User: I have a nanobody designed against the UPF0102 protein BDI_2565 from Parabacteroides distasonis.

Target: MARQNDMGREGESEARAYLVKHGYNVLHTNWHWHHYELDIIAVKEDELIVVEVKTRSEDFLLSPEDAVDTKKIRRIVAAADAYVRYFNIDLPVRFDIVTLIKKETGFLIDHIEDAFYAPCR

Starting nanobody: ELQLVESGGGLVQAGGSLTVSCAASGFTFSEFDMGWSRQAPGKERELVAMIFVDGFDYYADTVEGRFTISRDNAKNTLYLQMNSLKPEDTAMYYCVADREERGPRRHVVYKYWGQGTQVTVSG

The two are predicted to dock like this:
């Protein structure tokens, strides 16, 4: 198995096209700043949508959201906070998961809105 | 059974034009979002263009302004007109068909592709 990178160029391109079709205004893909990393950041209906993109084989039986553990969630939330501060954004933040599931003769895109929330302090 | 057969690929000089087409069968053509992906040697597959059932088009930044996607529902045929071709457009071009299933907070897209047609841009 290659590196633990959940998003390749094909996955990023497919997720972006899907989001644009559904009315998302994509602001950044593969955003890196200091130690922060975010897969896709978009805006729709006055919400900032932070999208985590995962790639899986069709043999995986677990729910797509079960692949994003608590440690990863904290990292995504911290990165989203950095993004909001850096770009001076004043919108509520929503966290989504887009999973790309490779199949023998095709490809499945599974999008879950509001997949997780920022932990309370 | 869903089938997508691409044709029209070939060798073309840089700055030239080429149209590739895709004959579709085994499904209700007008109900699918259709598109083109490409894969250059040693590179990952890249989505190039989509034409949605509602009439909107999507283009990758790398081809916008140069490529035009269109469909003929009467002939079950998808087209990609490629203008101002560059050597980096050299790739295998695949026809793509998408079917959506929508739920309240969950959207699923099934994507299918064909065997591809080779486009080679020299110069």
């Amino acid at each position: 198995m290659a590196r633990q990178n959940d998003m390749g160029r094909e996955g990023e391109s497919e997720a972006r096209a899907y989001l644009v079709k559904h009315g998302y205004n994509v602001l950044h893909t593969n955003w890196h700043w200091h130690h922060y990393e975010l897969d896709i950041i978009a805006v729709k209906e006055d919400e900032l949508i932070v999208v985590e993109v995962k790639t899986r084989s069709e043999d995986f039986l677990l729910s797509p959201e079960d692949a994003v553990d608590t440690k990863k969630i904290r990292r995504i939330v911290a990165a989203a906070d950095a993004y909001v501060r850096y770009f001076n954004i004043d919108l509520p933040v929503r966290f989504d998961i887009v999973t790309l599931i490779k199949k023998e003769t095709g490809f499945l895109i599974d999008h879950i809105e509001d997949a997780f929330y920022a932990p309370c302090r | 059974e869903l089938q997508l057969v691409e044709s029209g690929g070939g060798l073309v000089q840089a700055g030239g034009s080429l149209t590739v087409s895709c004959a579709a069968s085994g499904f209700t053509f007008s109900e699918f979002d259709m598109g083109w992906s490409r894969q250059a040697p040693g590179k990952e597959r890249e989505l190039v263009a989509m034409i949605f059932v509602d009439g909107f088009d999507y283009y990758a930044d790398t081809v916008e302004g140069r490529f035009t996607i269109s469909r003929d529902n009467a002939k079950n045929t998808l087209y990609l007109q490629m203008n101002s071709l560059k050597p980096e457009d050299t790739a295998m071009y695949y026809c793509v068909a998408d079917r959506e299933e929508r739920g309240p907070r969950r959207h699923v897209v099934y994507k299918y592709w064909g065997q591809g047609t080779q486009v080679t841009v020299s110069g």

How does it sit on the target?

Advisor: Every structure here is computed, and every effect on binding is a judgment of a predicted interface rather than a measurement. Numbering is sequential along each chain, not by an antibody scheme.

The nanobody covers a helix and a neighboring strand. On the helix, binder Leu47, Phe52 and Tyr58 rest against a stretch spanning target Glu14, Ala17, Val20 and Lys21. Binder Asp33 and Glu100 form salt bridges with target Lys21, as does binder Asp61 with target Arg16. CDR3 runs along the strand, making backbone hydrogen bonds to target Phe107, Ile109, His111 and Glu113.

User: What does H107T in CDR3 do?

Advisor: H107T gives a far better predicted binder and becomes the best design so far. Like the histidine, threonine lies against target Tyr18, but its backbone bonds to target Ile109 instead of His111. The pose shifts: binder Arg105 loses its backbone bond to target Glu113, while binder Phe52 gains contact with target Ala17 and Val20. The new strand pairing may seat CDR2 more snugly on the helix.

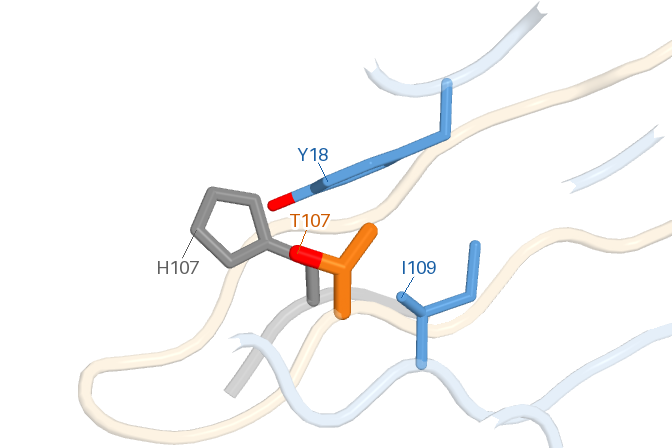
H107T beside target Tyr18 and Ile109, with the old binder laid onto the new pose, the old side chain gray, the new one orange and target residues blue. Throughout, dashed lines are the polar contacts of just the one model drawn; the text goes by what most predictions agree on, which may be fewer bonds.

User: Keeping that, what about F52Y, E100W and R106H?

Advisor: This mutant is strongly disfavored by the calculation and has no reliable pose. Previously, binder Phe52 covered the helix, while binder Glu100 and Arg106 paired with target Lys21 and Asp110, respectively. Removing both salt bridges could be costly, but no single mutation can be blamed.

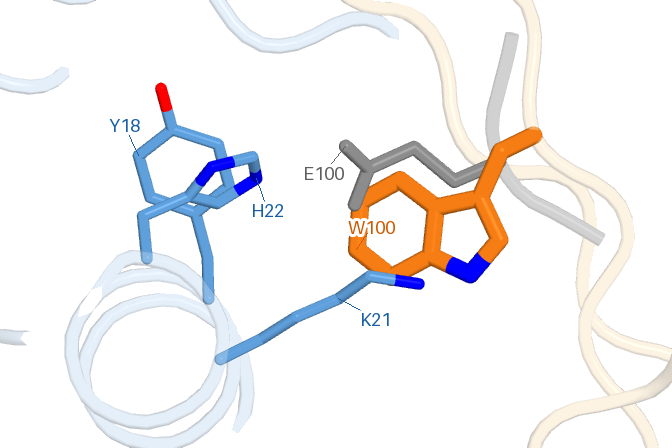
E100W laid onto the earlier pose, with target Tyr18, Lys21 and His22.

User: And Y58V, R105G and Y110E?

Advisor: Together they are expected to reduce affinity. Binder Tyr58 lay across target Arg16, Ala17 and Val20, whereas the shorter valine finds no lasting contact. In a shifted pose, binder Gly105 bonds to the backbone of target Glu113 and binder Glu110 meets target Leu108. Those gains apparently cannot offset the lost helix packing.

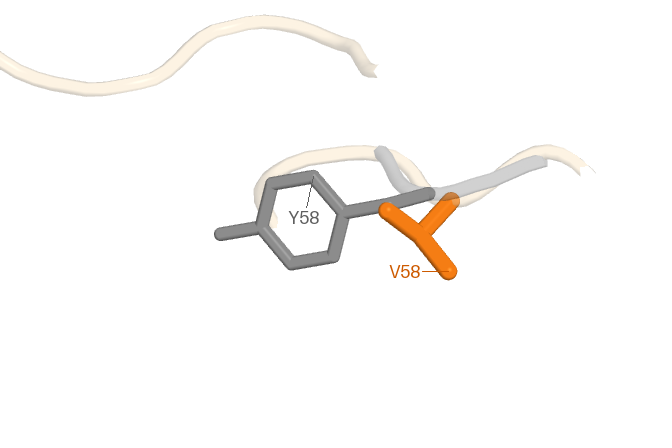
Y58V, with the old binder laid onto the new pose and no target residue close enough to draw.

User: How do D33Y, R106F, T107L and K111H fare?

Advisor: The mutant underperforms badly in silico, and its placement is uncertain. It removes the charged side chains that paired with target Lys21, Asp110 and Glu14, along with the threonine beside target Tyr18. Losing so much charge complementarity is a plausible cause.

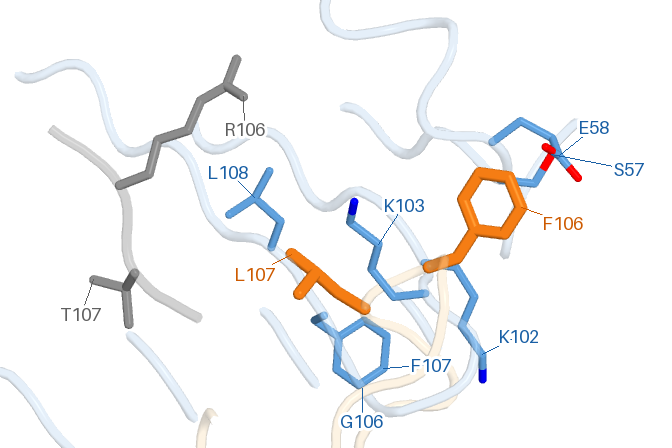
R106F and T107L laid onto the earlier pose, with target residues including Lys102, Phe107 and Leu108.

User: What about D57E, Y58L, V108I and K111R?

Advisor: This set is expected to enhance affinity, and all four mutations are carried forward. Binder Leu58 covers the same helix residues as tyrosine, and binder Ile108 stays on target Leu108. Binder Arg111 keeps the salt bridge to target Glu14 and the backbone bond to target Thr105, though not the packing against target Phe107. Binder Glu57 has no stable contact.

Nearby, binder Phe56 now reaches target Val20, and binder Tyr59 gains a backbone hydrogen bond to target Arg16, which loses its salt bridge with binder Asp61. CDR2 may fit better, but this mutant cannot apportion the credit.

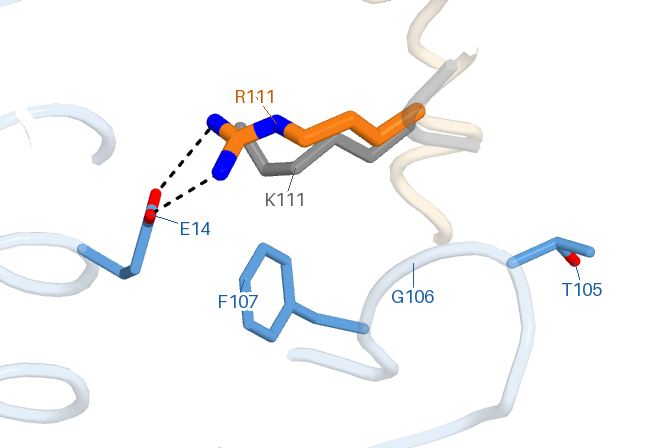
K111R with target Glu14, Thr105, Gly106 and Phe107.

User: What happens with E57T, L58Y and I108V?

Advisor: That makes a poorer predicted binder. Binder position 57 stays off the target, and binder Val108 still touches target Leu108. The pose moves, however, and binder Tyr58 reaches only target Ala17, where leucine also covered Arg16 and Val20. Thinner helix coverage may explain the decline.

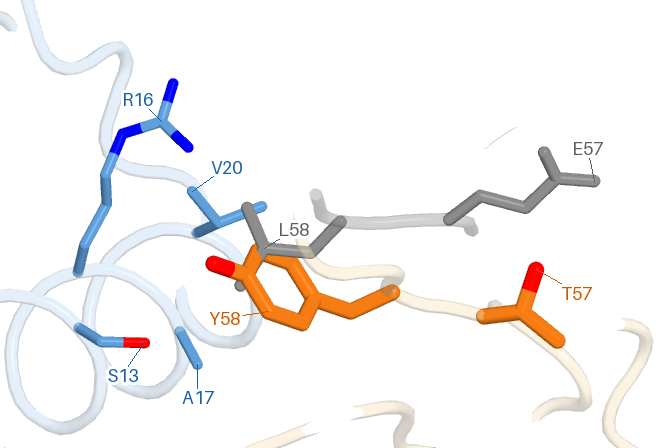
L58Y and E57T with target Ser13, Arg16, Ala17 and Val20.

User: And F52L, R105K and V109L?

Advisor: These are expected to hurt. Binder Leu52 only grazes target Lys21, where phenylalanine covered both it and target Val20. CDR3 shifts, with binder Leu109 bonding to target Ile109 instead of Phe107, and binder Lys105 reaching target Glu113 and Asp114. New salt bridges appear, but seemingly do not make up for the lost helix contact.

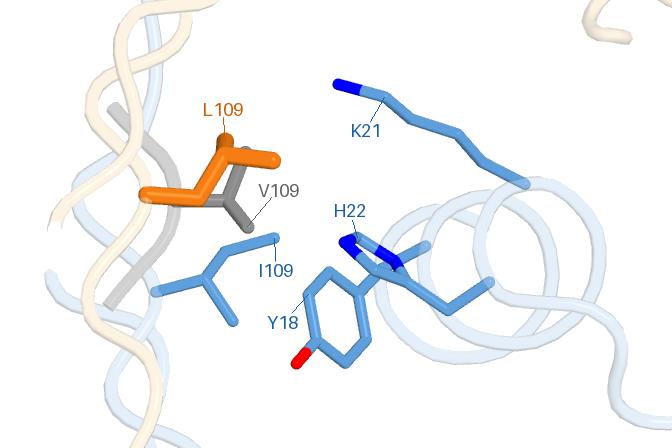
V109L with target Tyr18, Lys21, His22 and Ile109, the old binder laid onto the new pose.

User: What do F56S, L58V and Y110L do?

Advisor: They yield a much poorer predicted binder. Binder Phe56 and Leu58 both lay against target Val20, and neither smaller replacement holds a contact. Binder Leu110 picks up target Leu108 in a shifted pose, but binder Phe52 also leaves target Val20. The loss of this hydrophobic cluster probably contributes.

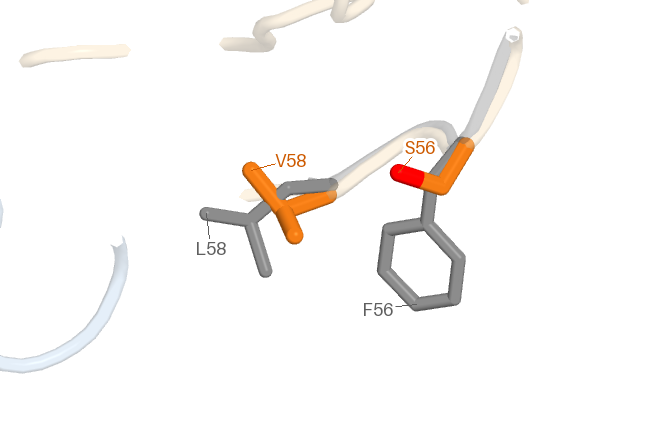
L58V and F56S, with the old binder laid onto the new pose and no target residue near enough to draw.

User: What about L58Y alone?

Advisor: L58Y underperforms in silico, so leucine is preferred in this background. Both side chains touch target Arg16, Ala17 and Val20. Elsewhere, binder Glu100 gains a salt bridge to target Lys21 and binder Glu44 loses a hydrogen bond to the backbone of target Glu10. These contacts do not clearly explain the result.

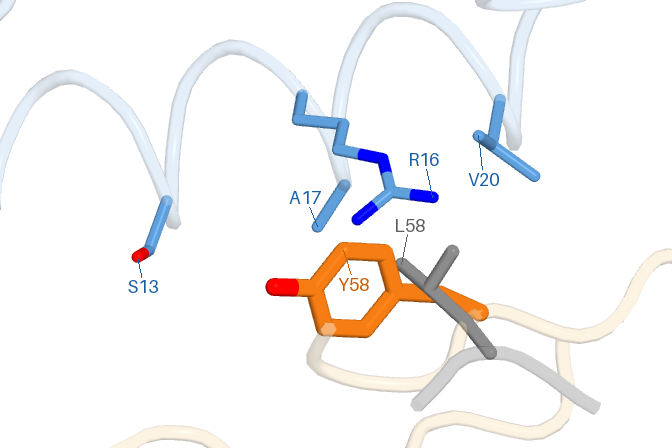
L58Y with target Ser13, Arg16, Ala17 and Val20.

User: How about F52P, L58E, R105K and R106L?

Advisor: The calculation heavily disfavors this mutant and cannot place it with confidence. Proline removes the ring that lay on target Val20 and Lys21, glutamate puts a charge where leucine met target Ala17 and Val20, and R106L removes the partner of target Asp110. Any of these could contribute.

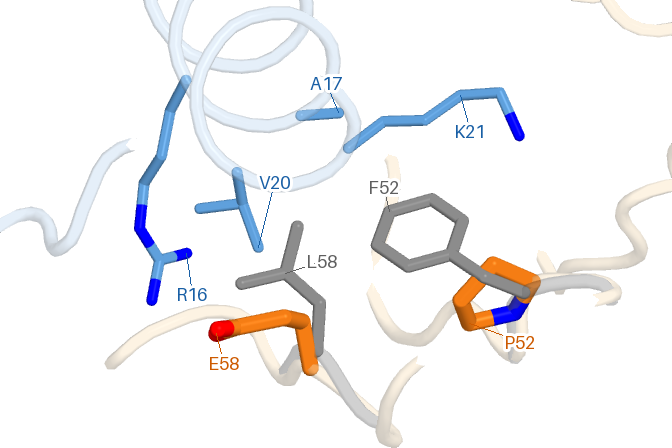
L58E and F52P laid onto the earlier pose, with target Arg16, Ala17, Val20 and Lys21.

User: And E57T by itself?

Advisor: E57T leaves predicted binding about the same, so binder Glu57 stays. Neither side chain holds a target contact, which probably explains the tolerance. It also suggests that E57T was not the main problem when combined with L58Y and I108V.

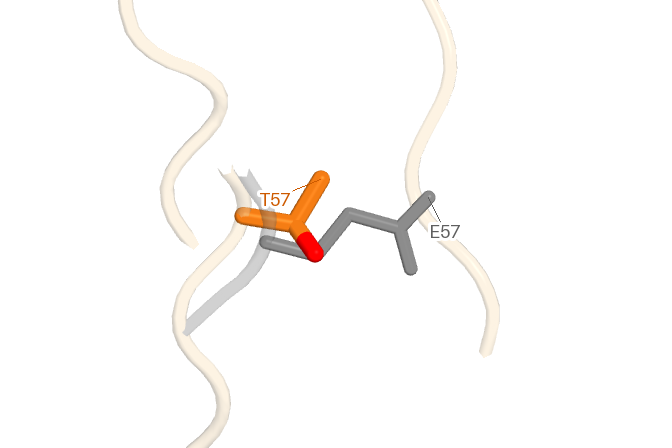
E57T, with no target residue close enough to draw.

User: What comes of F52M, V53T, R102K and T107V?

Advisor: They are expected to reduce affinity sharply. Binder Met52 keeps target Lys21 but not Val20, binder Thr53 loses a faint contact, and binder Lys102 only brushes target His22, where arginine rested. Binder Val107 still touches target Tyr18, but its backbone bond moves from target Ile109 back to His111. Valine resembles threonine without the hydroxyl, so that group may matter, although the accompanying mutations leave this open.

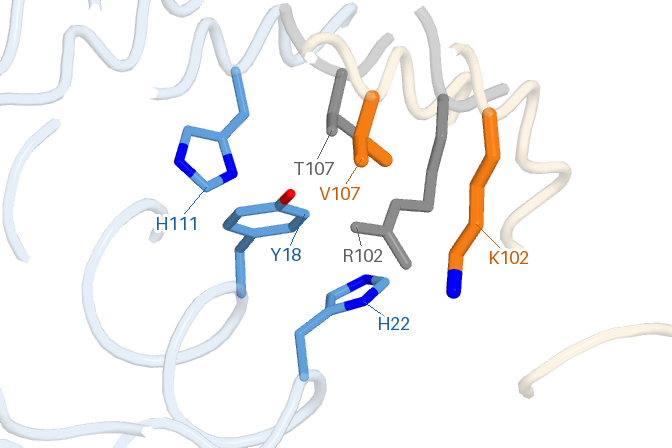
T107V and R102K with target Tyr18, His22 and His111, the old binder laid onto the new pose.

User: What does F56I do alone?

Advisor: F56I is a far poorer predicted binder. Phenylalanine reached target Val20, and here isoleucine does not. The pose shifts, separating binder Phe52 from target Val20 and binder Leu58 from target Arg16, while CDR3 pairs with target His111 and Glu113 again. In this background, the ring seems to help hold the whole pose.

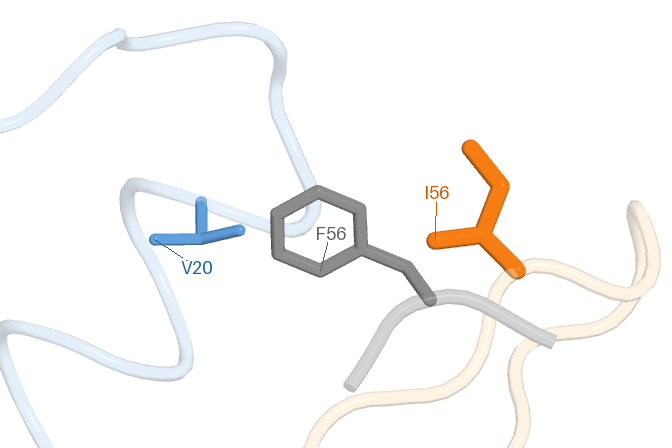
F56I with target Val20.

User: And Y110K?

Advisor: Y110K is expected to hurt a great deal. Binder Tyr110 only skimmed target Thr105, and lysine has no lasting contact, so direct contacts do not explain the size of the effect. The pose changes and CDR2 loses contacts with target Arg16 and Val20. The tyrosine may support the shape of CDR3.

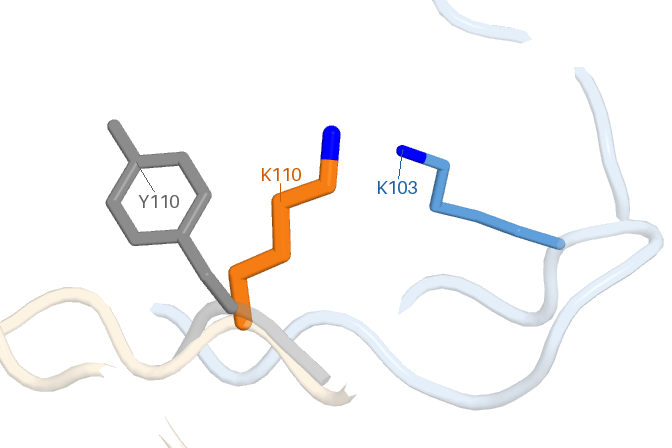
Y110K with target Lys103, the old binder laid onto the new pose.

User: What about Y59D?

Advisor: Y59D is roughly neutral in the calculation and is not kept. This binder position bonds to target Arg16 through its backbone, which aspartate can do just as tyrosine does. Binder Leu58 loses contact with that arginine, with little apparent cost.

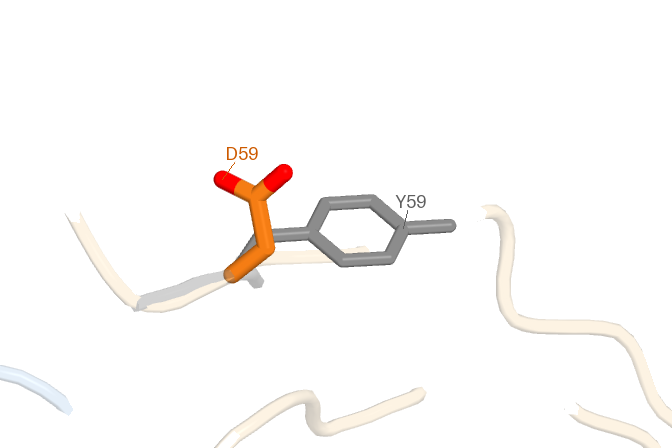
Y59D, with no target residue near enough to draw.

User: How do L58W, E100N, T107L and V109L fare?

Advisor: They underperform severely in silico, leaving no trustworthy pose. The mutations put a bulky ring at a helix contact, replace the glutamate bonded to target His22, and enlarge the residues paired with target Ile109 and Phe107. Disturbing helix and strand contacts together may be too much.

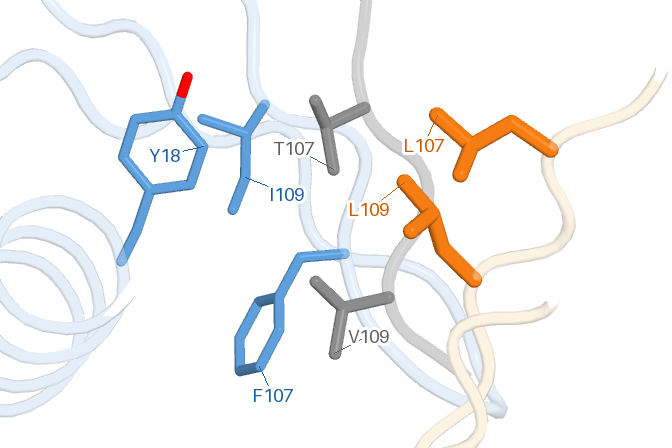
T107L and V109L laid onto the earlier pose, with target Tyr18, Phe107 and Ile109.

User: What about F56I, L58Y and R106W?

Advisor: This mutant outperforms the best design so far in silico and replaces it. Binder Arg106 formed a salt bridge with target Asp110, whereas tryptophan spreads over target Phe60, Leu61, Thr99, Ile101, Leu108, Ile109 and Asp110. That largely nonpolar patch suits a broad aromatic ring. Binder Ile56 does reach target Val20 here, and binder Tyr58 keeps the helix contacts. Binder Asp61 and Glu100 regain salt bridges to target Arg16 and Lys21.

Since F56I and L58Y were each disfavored alone, tryptophan is the likely driver, though R106W is not tested by itself.

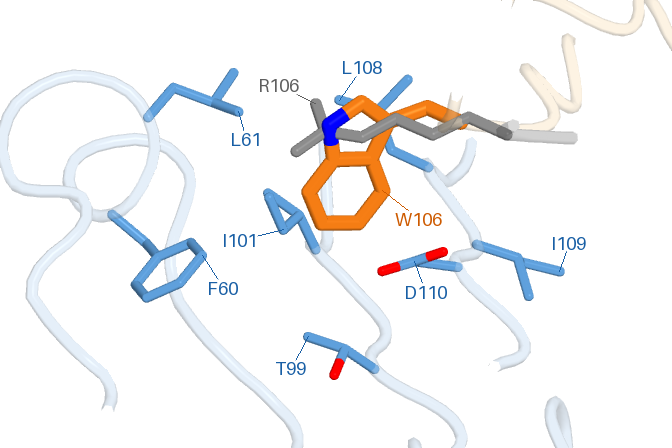
R106W with target Phe60, Leu61, Thr99, Ile101, Leu108, Ile109 and Asp110.

User: And Y58H, W106S and T107Y?

Advisor: The combination is disfavored by the calculation. Binder His58 retains the helix contacts, and binder Tyr107 keeps the backbone bond to target Ile109 while adding contact with target Tyr18 and His22. Binder Ser106, however, touches only target Leu108. Uncovering the rest of the nonpolar patch is the likeliest cost.

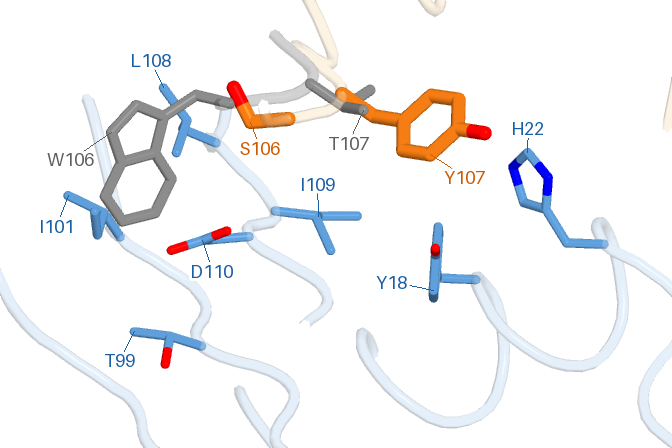
W106S and T107Y with target Tyr18, His22, Thr99, Ile101, Leu108, Ile109 and Asp110.

User: Which design is best overall?

Advisor: It is the one carrying F56I, D57E, R106W, H107T, V108I and K111R, with binder position 58 back at tyrosine. It is a far better predicted binder than the start, and its interface is modelled with confidence.

Final nanobody: ELQLVESGGGLVQAGGSLTVSCAASGFTFSEFDMGWSRQAPGKERELVAMIFVDGIEYYADTVEGRFTISRDNAKNTLYLQMNSLKPEDTAMYYCVADREERGPRWTIVYRYWGQGTQVTVSG

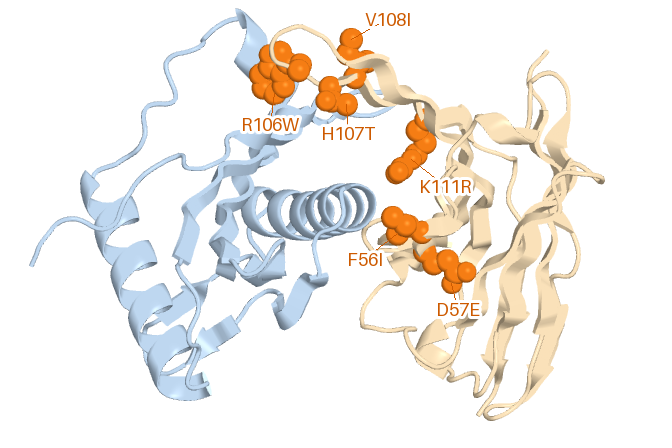
The whole final complex, with the target pale blue, the binder pale orange and side chains that differ from the start as orange spheres.

User: What does this target want from a binder?

Advisor: Along the strand, the predictions favor backbone bonds from binder Thr107, Val109 and Arg111 to target Ile109, Phe107 and Thr105, respectively. Threonine at binder 107 has the clearest individual support. They also favor a large aromatic at binder 106 over the nonpolar patch, with an aliphatic side chain at binder 108 against target Leu108.

On the helix, they favor hydrophobic side chains at binder 52, 56 and 58 that reach target Val20. Phenylalanine stays at 52, while the choice of phenylalanine or isoleucine at 56, and leucine or tyrosine at 58, appears to depend on the rest of the design. Complementary charges surround these patches: binder Asp33 and Glu100 with target Lys21, binder Asp61 and Glu64 with target Arg16, binder Arg111 with target Glu14, and binder Arg105 with target Asp110.

Binder positions 57 and 59 tolerate the single mutations tried. The predictions argue against lysine in place of binder Tyr110, against combinations that put small side chains at binder 56, 58 or 106, and against removing several salt bridges at once. They also disfavor mutants that slide CDR3 back toward target His111 and Glu113, even when that pose offers new contacts.